Student: The target is a DUF433 domain-containing protein from Halobacteria, possibly just one domain of it: MSSTVQIVKTPDILHGKPRVEGTRVGVLQVGELVRQRQWSISEVADQLGLDDAQVRAATEYYDEHPELMDTLRAQKEARKRSVTQQSQAE

The starting minibinder is: SSEYEELLLNAVIKIFREMRNPNLSLDDIKRAVDRFYRSLKRTIRRYRLSAAQSRMVDRYYRKAKSARSVAEGRAAAKEFINMVLDMVFQ

The predicted pose of the binder on its target:
Amino acid sequence: MSSTVQIVKTPDILHGKPRVEGTRVGVLQVGELVRQRQWSISEVADQLGLDDAQVRAATEYYDEHPELMDTLRAQKEARKRSVTQQSQAE
Amino acid sequence: SSEYEELLLNAVIKIFREMRNPNLSLDDIKRAVDRFYRSLKRTIRRYRLSAAQSRMVDRYYRKAKSARSVAEGRAAAKEFINMVLDMVFQ
């Protein structure tokens, strides 16, 4: 088994956001679980159907690209806030 | 957005509006969560969404159903809603 798990960006998968190669699991999702929710590597792997090595690679990428992660998180939160605002307006 | 995303967002809007009532009992909260869960599972089944997404929905549902106070129930429902929004906007 290769010890090298690749993180890739493909325009038509997750809108080009970084993901674990061979999956549709985004780096931001993995990193938020490990770093913000403090889930163990194995718990995240089990929950998302990944190997421990895949979770570690995604978490490493997350840690190494904090500005990108901040940008992606802000974009996601803005879209989520738009839904909340829509529900209040009715 | 796709048809299934619209269904998920409609379910979120519905439970969000139900939860605006400040006088809900713990049982009321759990019934709102039950309706939300059923809507999510119907959408997951119809559009054959991933096993990982299904397991995540089940995890948050179980947490909300285990709440022992109104405050705990509201917090768990909010977390559940937030997780579904993350799923849509990942």

Where do they meet?

Tutor: Binder helices 1 and 4 lie along the target's helical stretch from K76 to S87, while helix 3 meets a patch around the target's W39, E43, Q47 and L48. Every structure and binding effect here is computed, not measured.

Student: Do R17->Y and L85->Q together hurt binding?

Tutor: Yes, they are predicted to. In the starting design, R17 hydrogen-bonds to the backbone of target S87 and pairs with target E90, while L85 rests against target K80 and V83. The mutant has no reliable modelled placement, so neither mutation can be singled out.

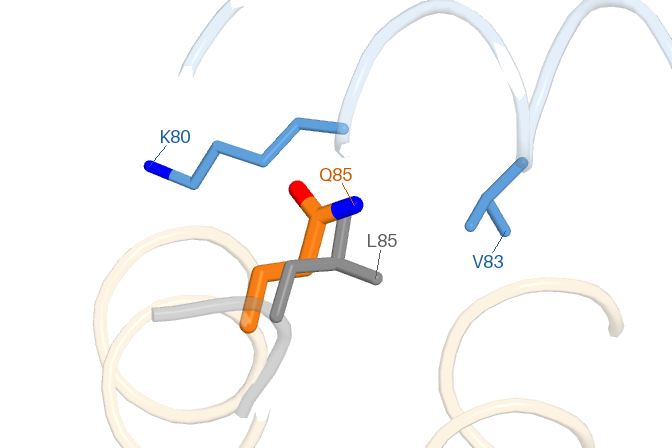
L85->Q beside target K80 and V83, with the old side chain gray, the new one orange and target residues blue. Only one of the repeated predictions is pictured each time, with dashes for its possible hydrogen bonds; the discussion ignores those that don't recur across predictions.

Student: What's the likely effect of F16->Y with K30->L?

Tutor: A predicted gain in binding, and both are carried forward. On helix 1, F16 touches target T84, and tyrosine reaches S87 too, although binder L9 and R17 lose their packing on target V83 and E90, respectively. Position 30, on helix 2, has no steady target contact either way. The wider reach may help, but the credit belongs to the pair.

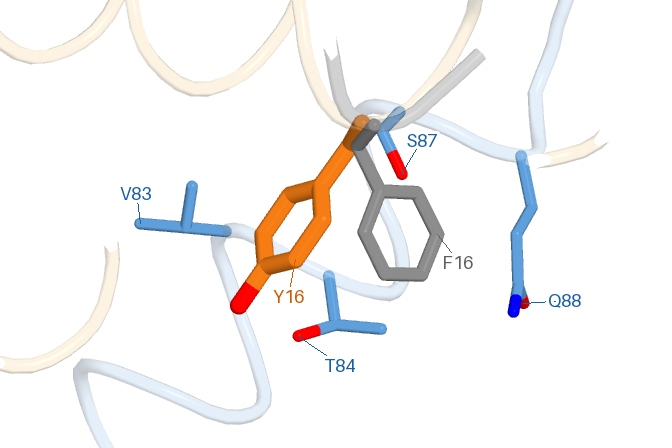
F16->Y near target V83, T84, S87 and Q88.

Student: Does R55->Y retain, exceed or fall short of the binding of the best design so far?

Tutor: It falls short in the prediction. On helix 3, a backbone hydrogen bond between R55 and target Q47 gives way to tyrosine packing, and binder R59 loses its hydrogen bond to Q47 as well. The ring seems a poor trade for those polar contacts.

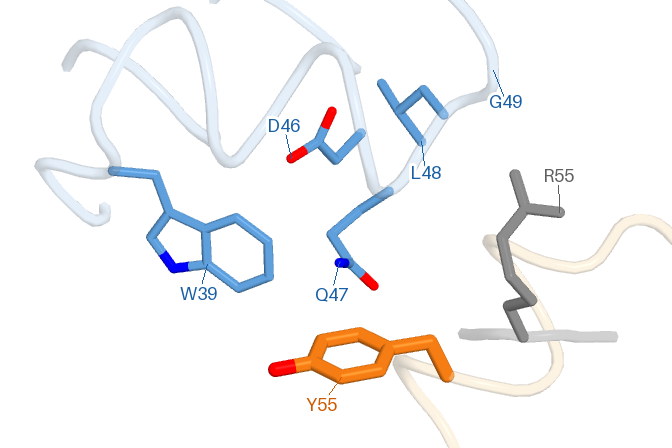
R55->Y near target D46, Q47 and L48.

Student: Does Y16->M hurt binding?

Tutor: No, it is predicted to help, and it joins the best design so far. Methionine covers the same target residues, T84 and S87. Binder R20 gains a hydrogen bond to S87, while R55 loses its backbone bond to target Q47. A flexible hydrophobic chain may fit this helix surface better than a ring.

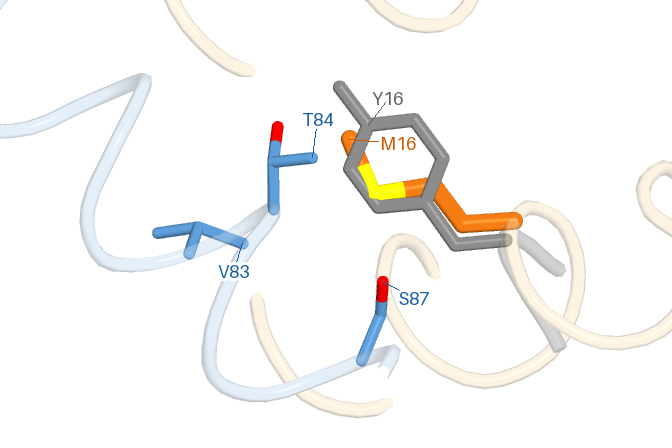
Y16->M near target V83, T84 and S87.

Student: What should we expect from R20->H with R55->Y?

Tutor: A loss in modelled binding. R20, on helix 1, hydrogen-bonds to target S87, including its backbone, and lies against Q88; the shorter histidine only packs on them. Tyrosine replaces R55's bond to the backbone of target D46 with packing on Q47, which binder M56 stops touching. R55->Y is also unfavorable alone, so histidine's share is unclear.

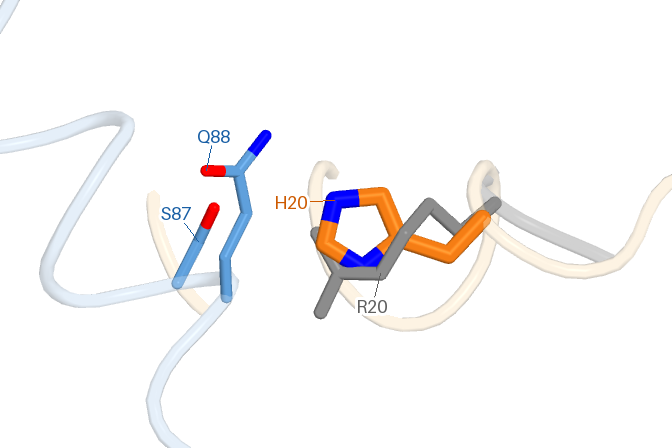
R20->H beside target S87 and Q88.

Student: How does Q90->W compare with the best design so far?

Tutor: Its computed binding falls short. Q90, the binder's last residue, touches target L14 and makes a backbone hydrogen bond with target K17. Tryptophan lies against target Q29, E32 and K76 instead, and that largely polar surface apparently doesn't repay the lost contacts.

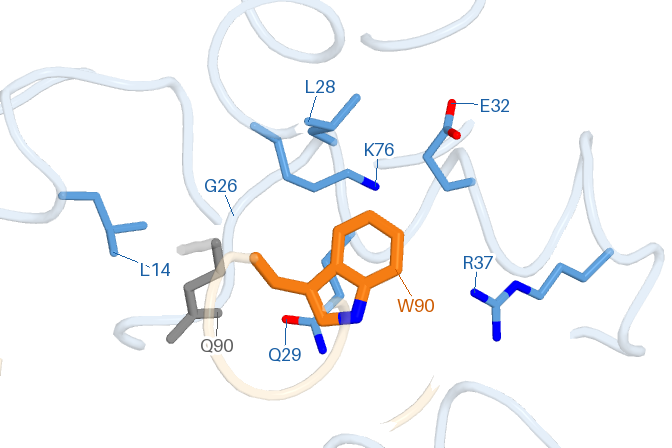
Q90->W among target L14, Q29, E32 and K76.

Student: Is M56->Y harmful?

Tutor: No, predicted binding is essentially unchanged, and methionine stays. On helix 3, M56 nestles against target W39 and Q47, whereas tyrosine keeps only Q47. Meanwhile binder Q90 gains a hydrogen bond to the backbone of target G26 and touches Q29, which may offset the loss.

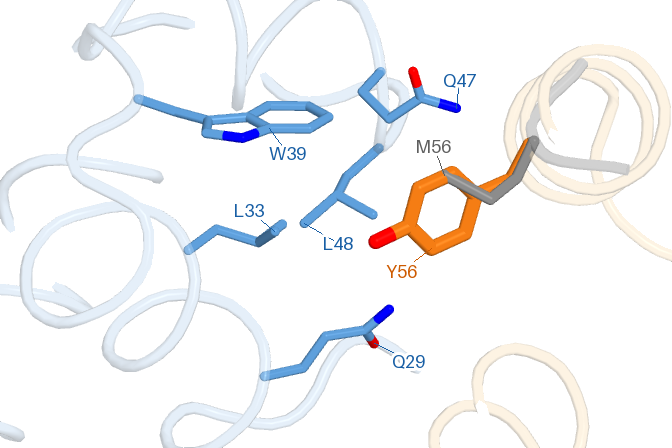
M56->Y near target W39, Q47 and L48.

Student: What's the likely effect of N82->E with F89->L?

Tutor: Binding is predicted to weaken. On helix 4, glutamate turns N82's hydrogen bond with target K80 into a salt bridge. F89 spans target R79, K80 and V83, but the smaller leucine misses V83. Binder M16 also leaves target T84, though R17 gains a bond to the backbone of target A89. Lost packing may outweigh the new charge pair, but the two mutations aren't separated.

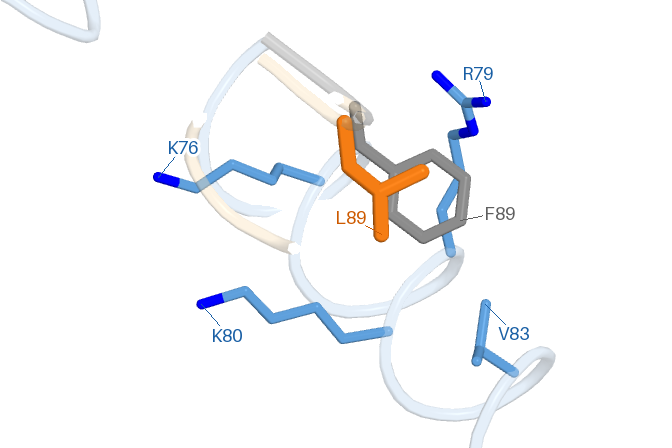
F89->L near target R79, K80 and V83.

Student: Does I13->L match, beat or fall short of the best design so far?

Tutor: It falls far short in the prediction. I13, on helix 1, sits against target V83, Q86 and S87. Leucine misses Q86, and binder R17 loses its packing on S87 and its hydrogen bonds to the backbone of Q86 and S87. The two side chains are the same size, so isoleucine's branching near the backbone probably matters for seating this helix.

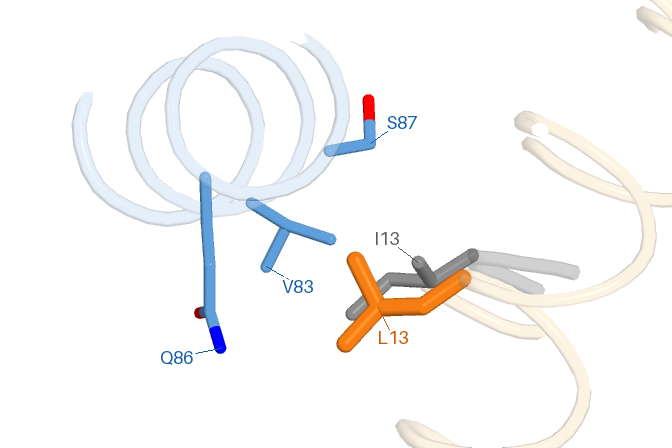
I13->L beside target V83, Q86 and S87.

Student: Does A52->E hurt binding?

Tutor: Yes, according to the prediction. A52, on helix 3, touches target L48, and glutamate extends to target G49 too. It finds no salt bridge, so the likely cost is a charge pressed against a nonpolar spot.

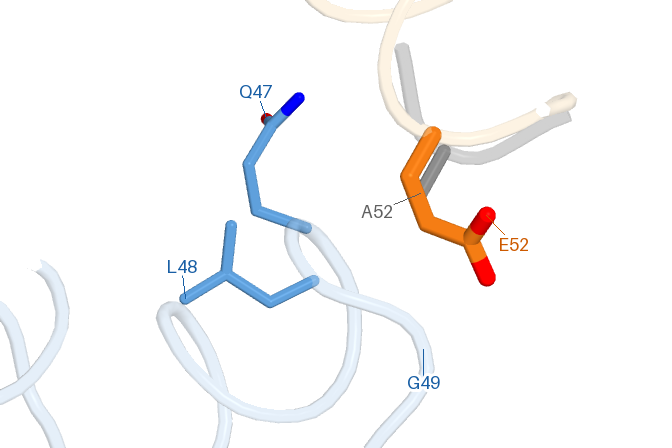
A52->E near target Q47, L48 and G49.

Student: What would R20->K with N82->Y do?

Tutor: They are expected to cause a large loss in binding. Lysine keeps the charge but only grazes target S87 and Q88, without arginine's hydrogen bonds. Tyrosine hardly reaches target K80, to which N82 hydrogen-bonds. Both polar attachments go together, so either could be the main cause.

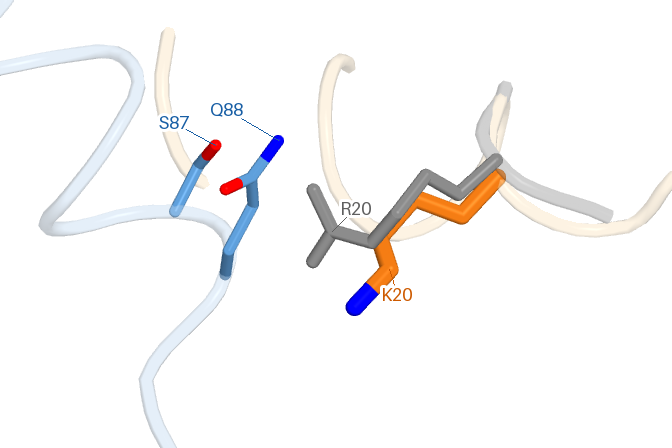
R20->K beside target S87 and Q88.

Student: Where does D27->G with L49->G stand against the best design so far?

Tutor: It exceeds it in predicted binding, and both mutations are kept. Binder position 27 is on helix 2 and position 49 is in a loop. Neither touches the target steadily before or after, so the contacts don't explain the gain.

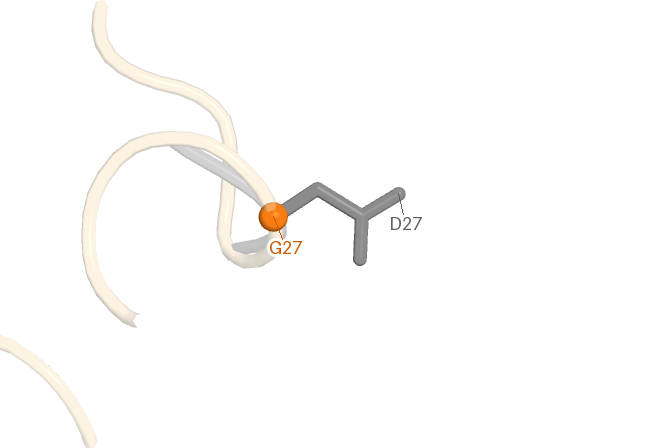
D27->G, with no target residue close enough to be drawn.

Student: Do I13->S and F89->D hurt binding?

Tutor: Yes, the predicted loss is large. Both I13 and F89 pack around target V83, and F89 also makes a backbone hydrogen bond with target K17. With serine and aspartate, the binder has no dependable modelled position. Plausibly, small polar groups cannot replace that hydrophobic cover, even with target R79 and K80 nearby to attract aspartate.

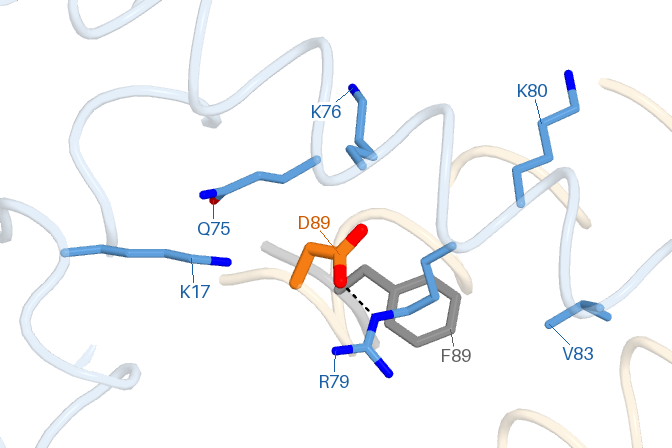
F89->D near target K17, R79, K80 and V83.

Student: What's the likely effect of M16->N with F89->W?

Tutor: A large loss in computed binding. Asparagine is shorter and more polar than the methionine lying on target T84 and S87, and tryptophan may be too bulky for F89's place on target R79, K80 and V83. The mutant's placement is too uncertain to show new contacts or tell which matters.

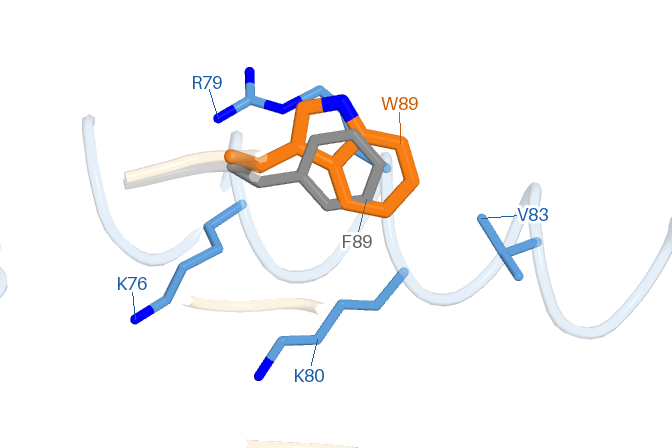
F89->W near target K76, R79, K80 and V83.

Student: Does N82->W retain the binding of the best design so far, exceed it or fall short?

Tutor: It is predicted to fall short. Tryptophan leans on target K80 without asparagine's hydrogen bond. Binder R20 also loses a bond to target S87 and its contact with Q88, and F89 loses its backbone bond with target K17. The bulky ring may nudge the whole interface.

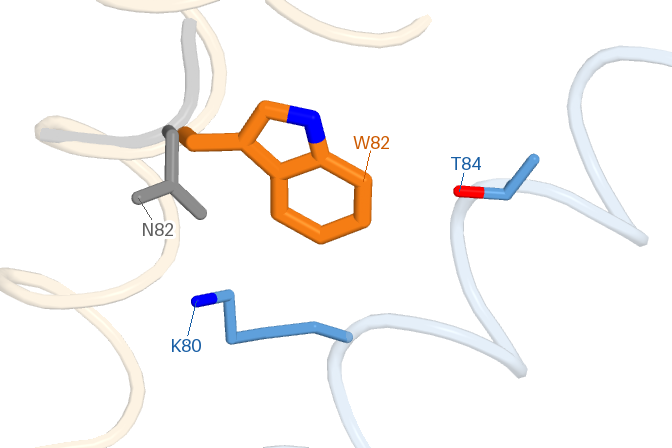
N82->W beside target K80 and T84.

Student: Does R59->A hurt binding?

Tutor: Yes, modelled binding weakens. From helix 3, R59 lies against target W39, forms a salt bridge with E43 and hydrogen-bonds to Q47. Alanine only brushes Q47, and binder M56 loses W39 too. Arginine seems to suit this patch because its long chain packs while its charged tip bonds.

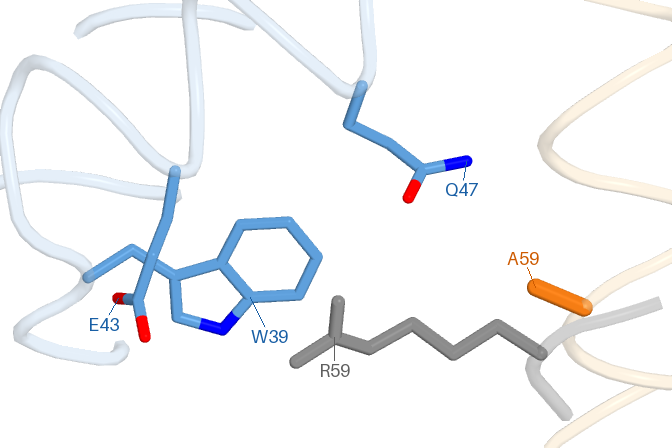
R59->A near target W39, E43 and Q47.

Student: Which design comes out best overall?

Tutor: The one carrying F16->M, D27->G, K30->L and L49->G, which is predicted to bind far better than the start, with a confidently modelled interface: SSEYEELLLNAVIKIMREMRNPNLSLGDILRAVDRFYRSLKRTIRRYRGSAAQSRMVDRYYRKAKSARSVAEGRAAAKEFINMVLDMVFQ

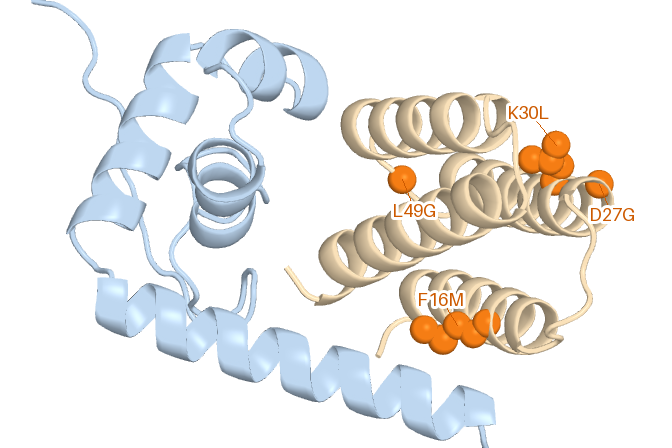
The final complex, with the target pale blue, the binder pale orange and side chains that differ from the start as orange spheres.

Student: So what does this target want from a binder?

Tutor: The predictions favor well-fitted hydrophobic side chains along the target helix from R79 to S87: isoleucine at binder position 13 and methionine at 16, with L85 and F89 supported only by paired mutations. Around them, they favor hydrogen bonding, from R17 and R20 near target S87, N82 at target K80, and Q90's backbone bond with target K17. Binder D86 forms salt bridges with target K76 and K80 but is untested.

On helix 3, they favor a small nonpolar residue at 52 against target L48, arginine at 55 by target D46 and Q47, and arginine at 59 for target W39, E43 and Q47. Position 56 accepts methionine or tyrosine.

They argue against large rings at 55, 82 and 90, a negative charge at 52, shortening 59 and, less certainly, small polar groups in the hydrophobic positions. Even leucine at 13 is predicted to cost a great deal, so shape counts as well as chemical class.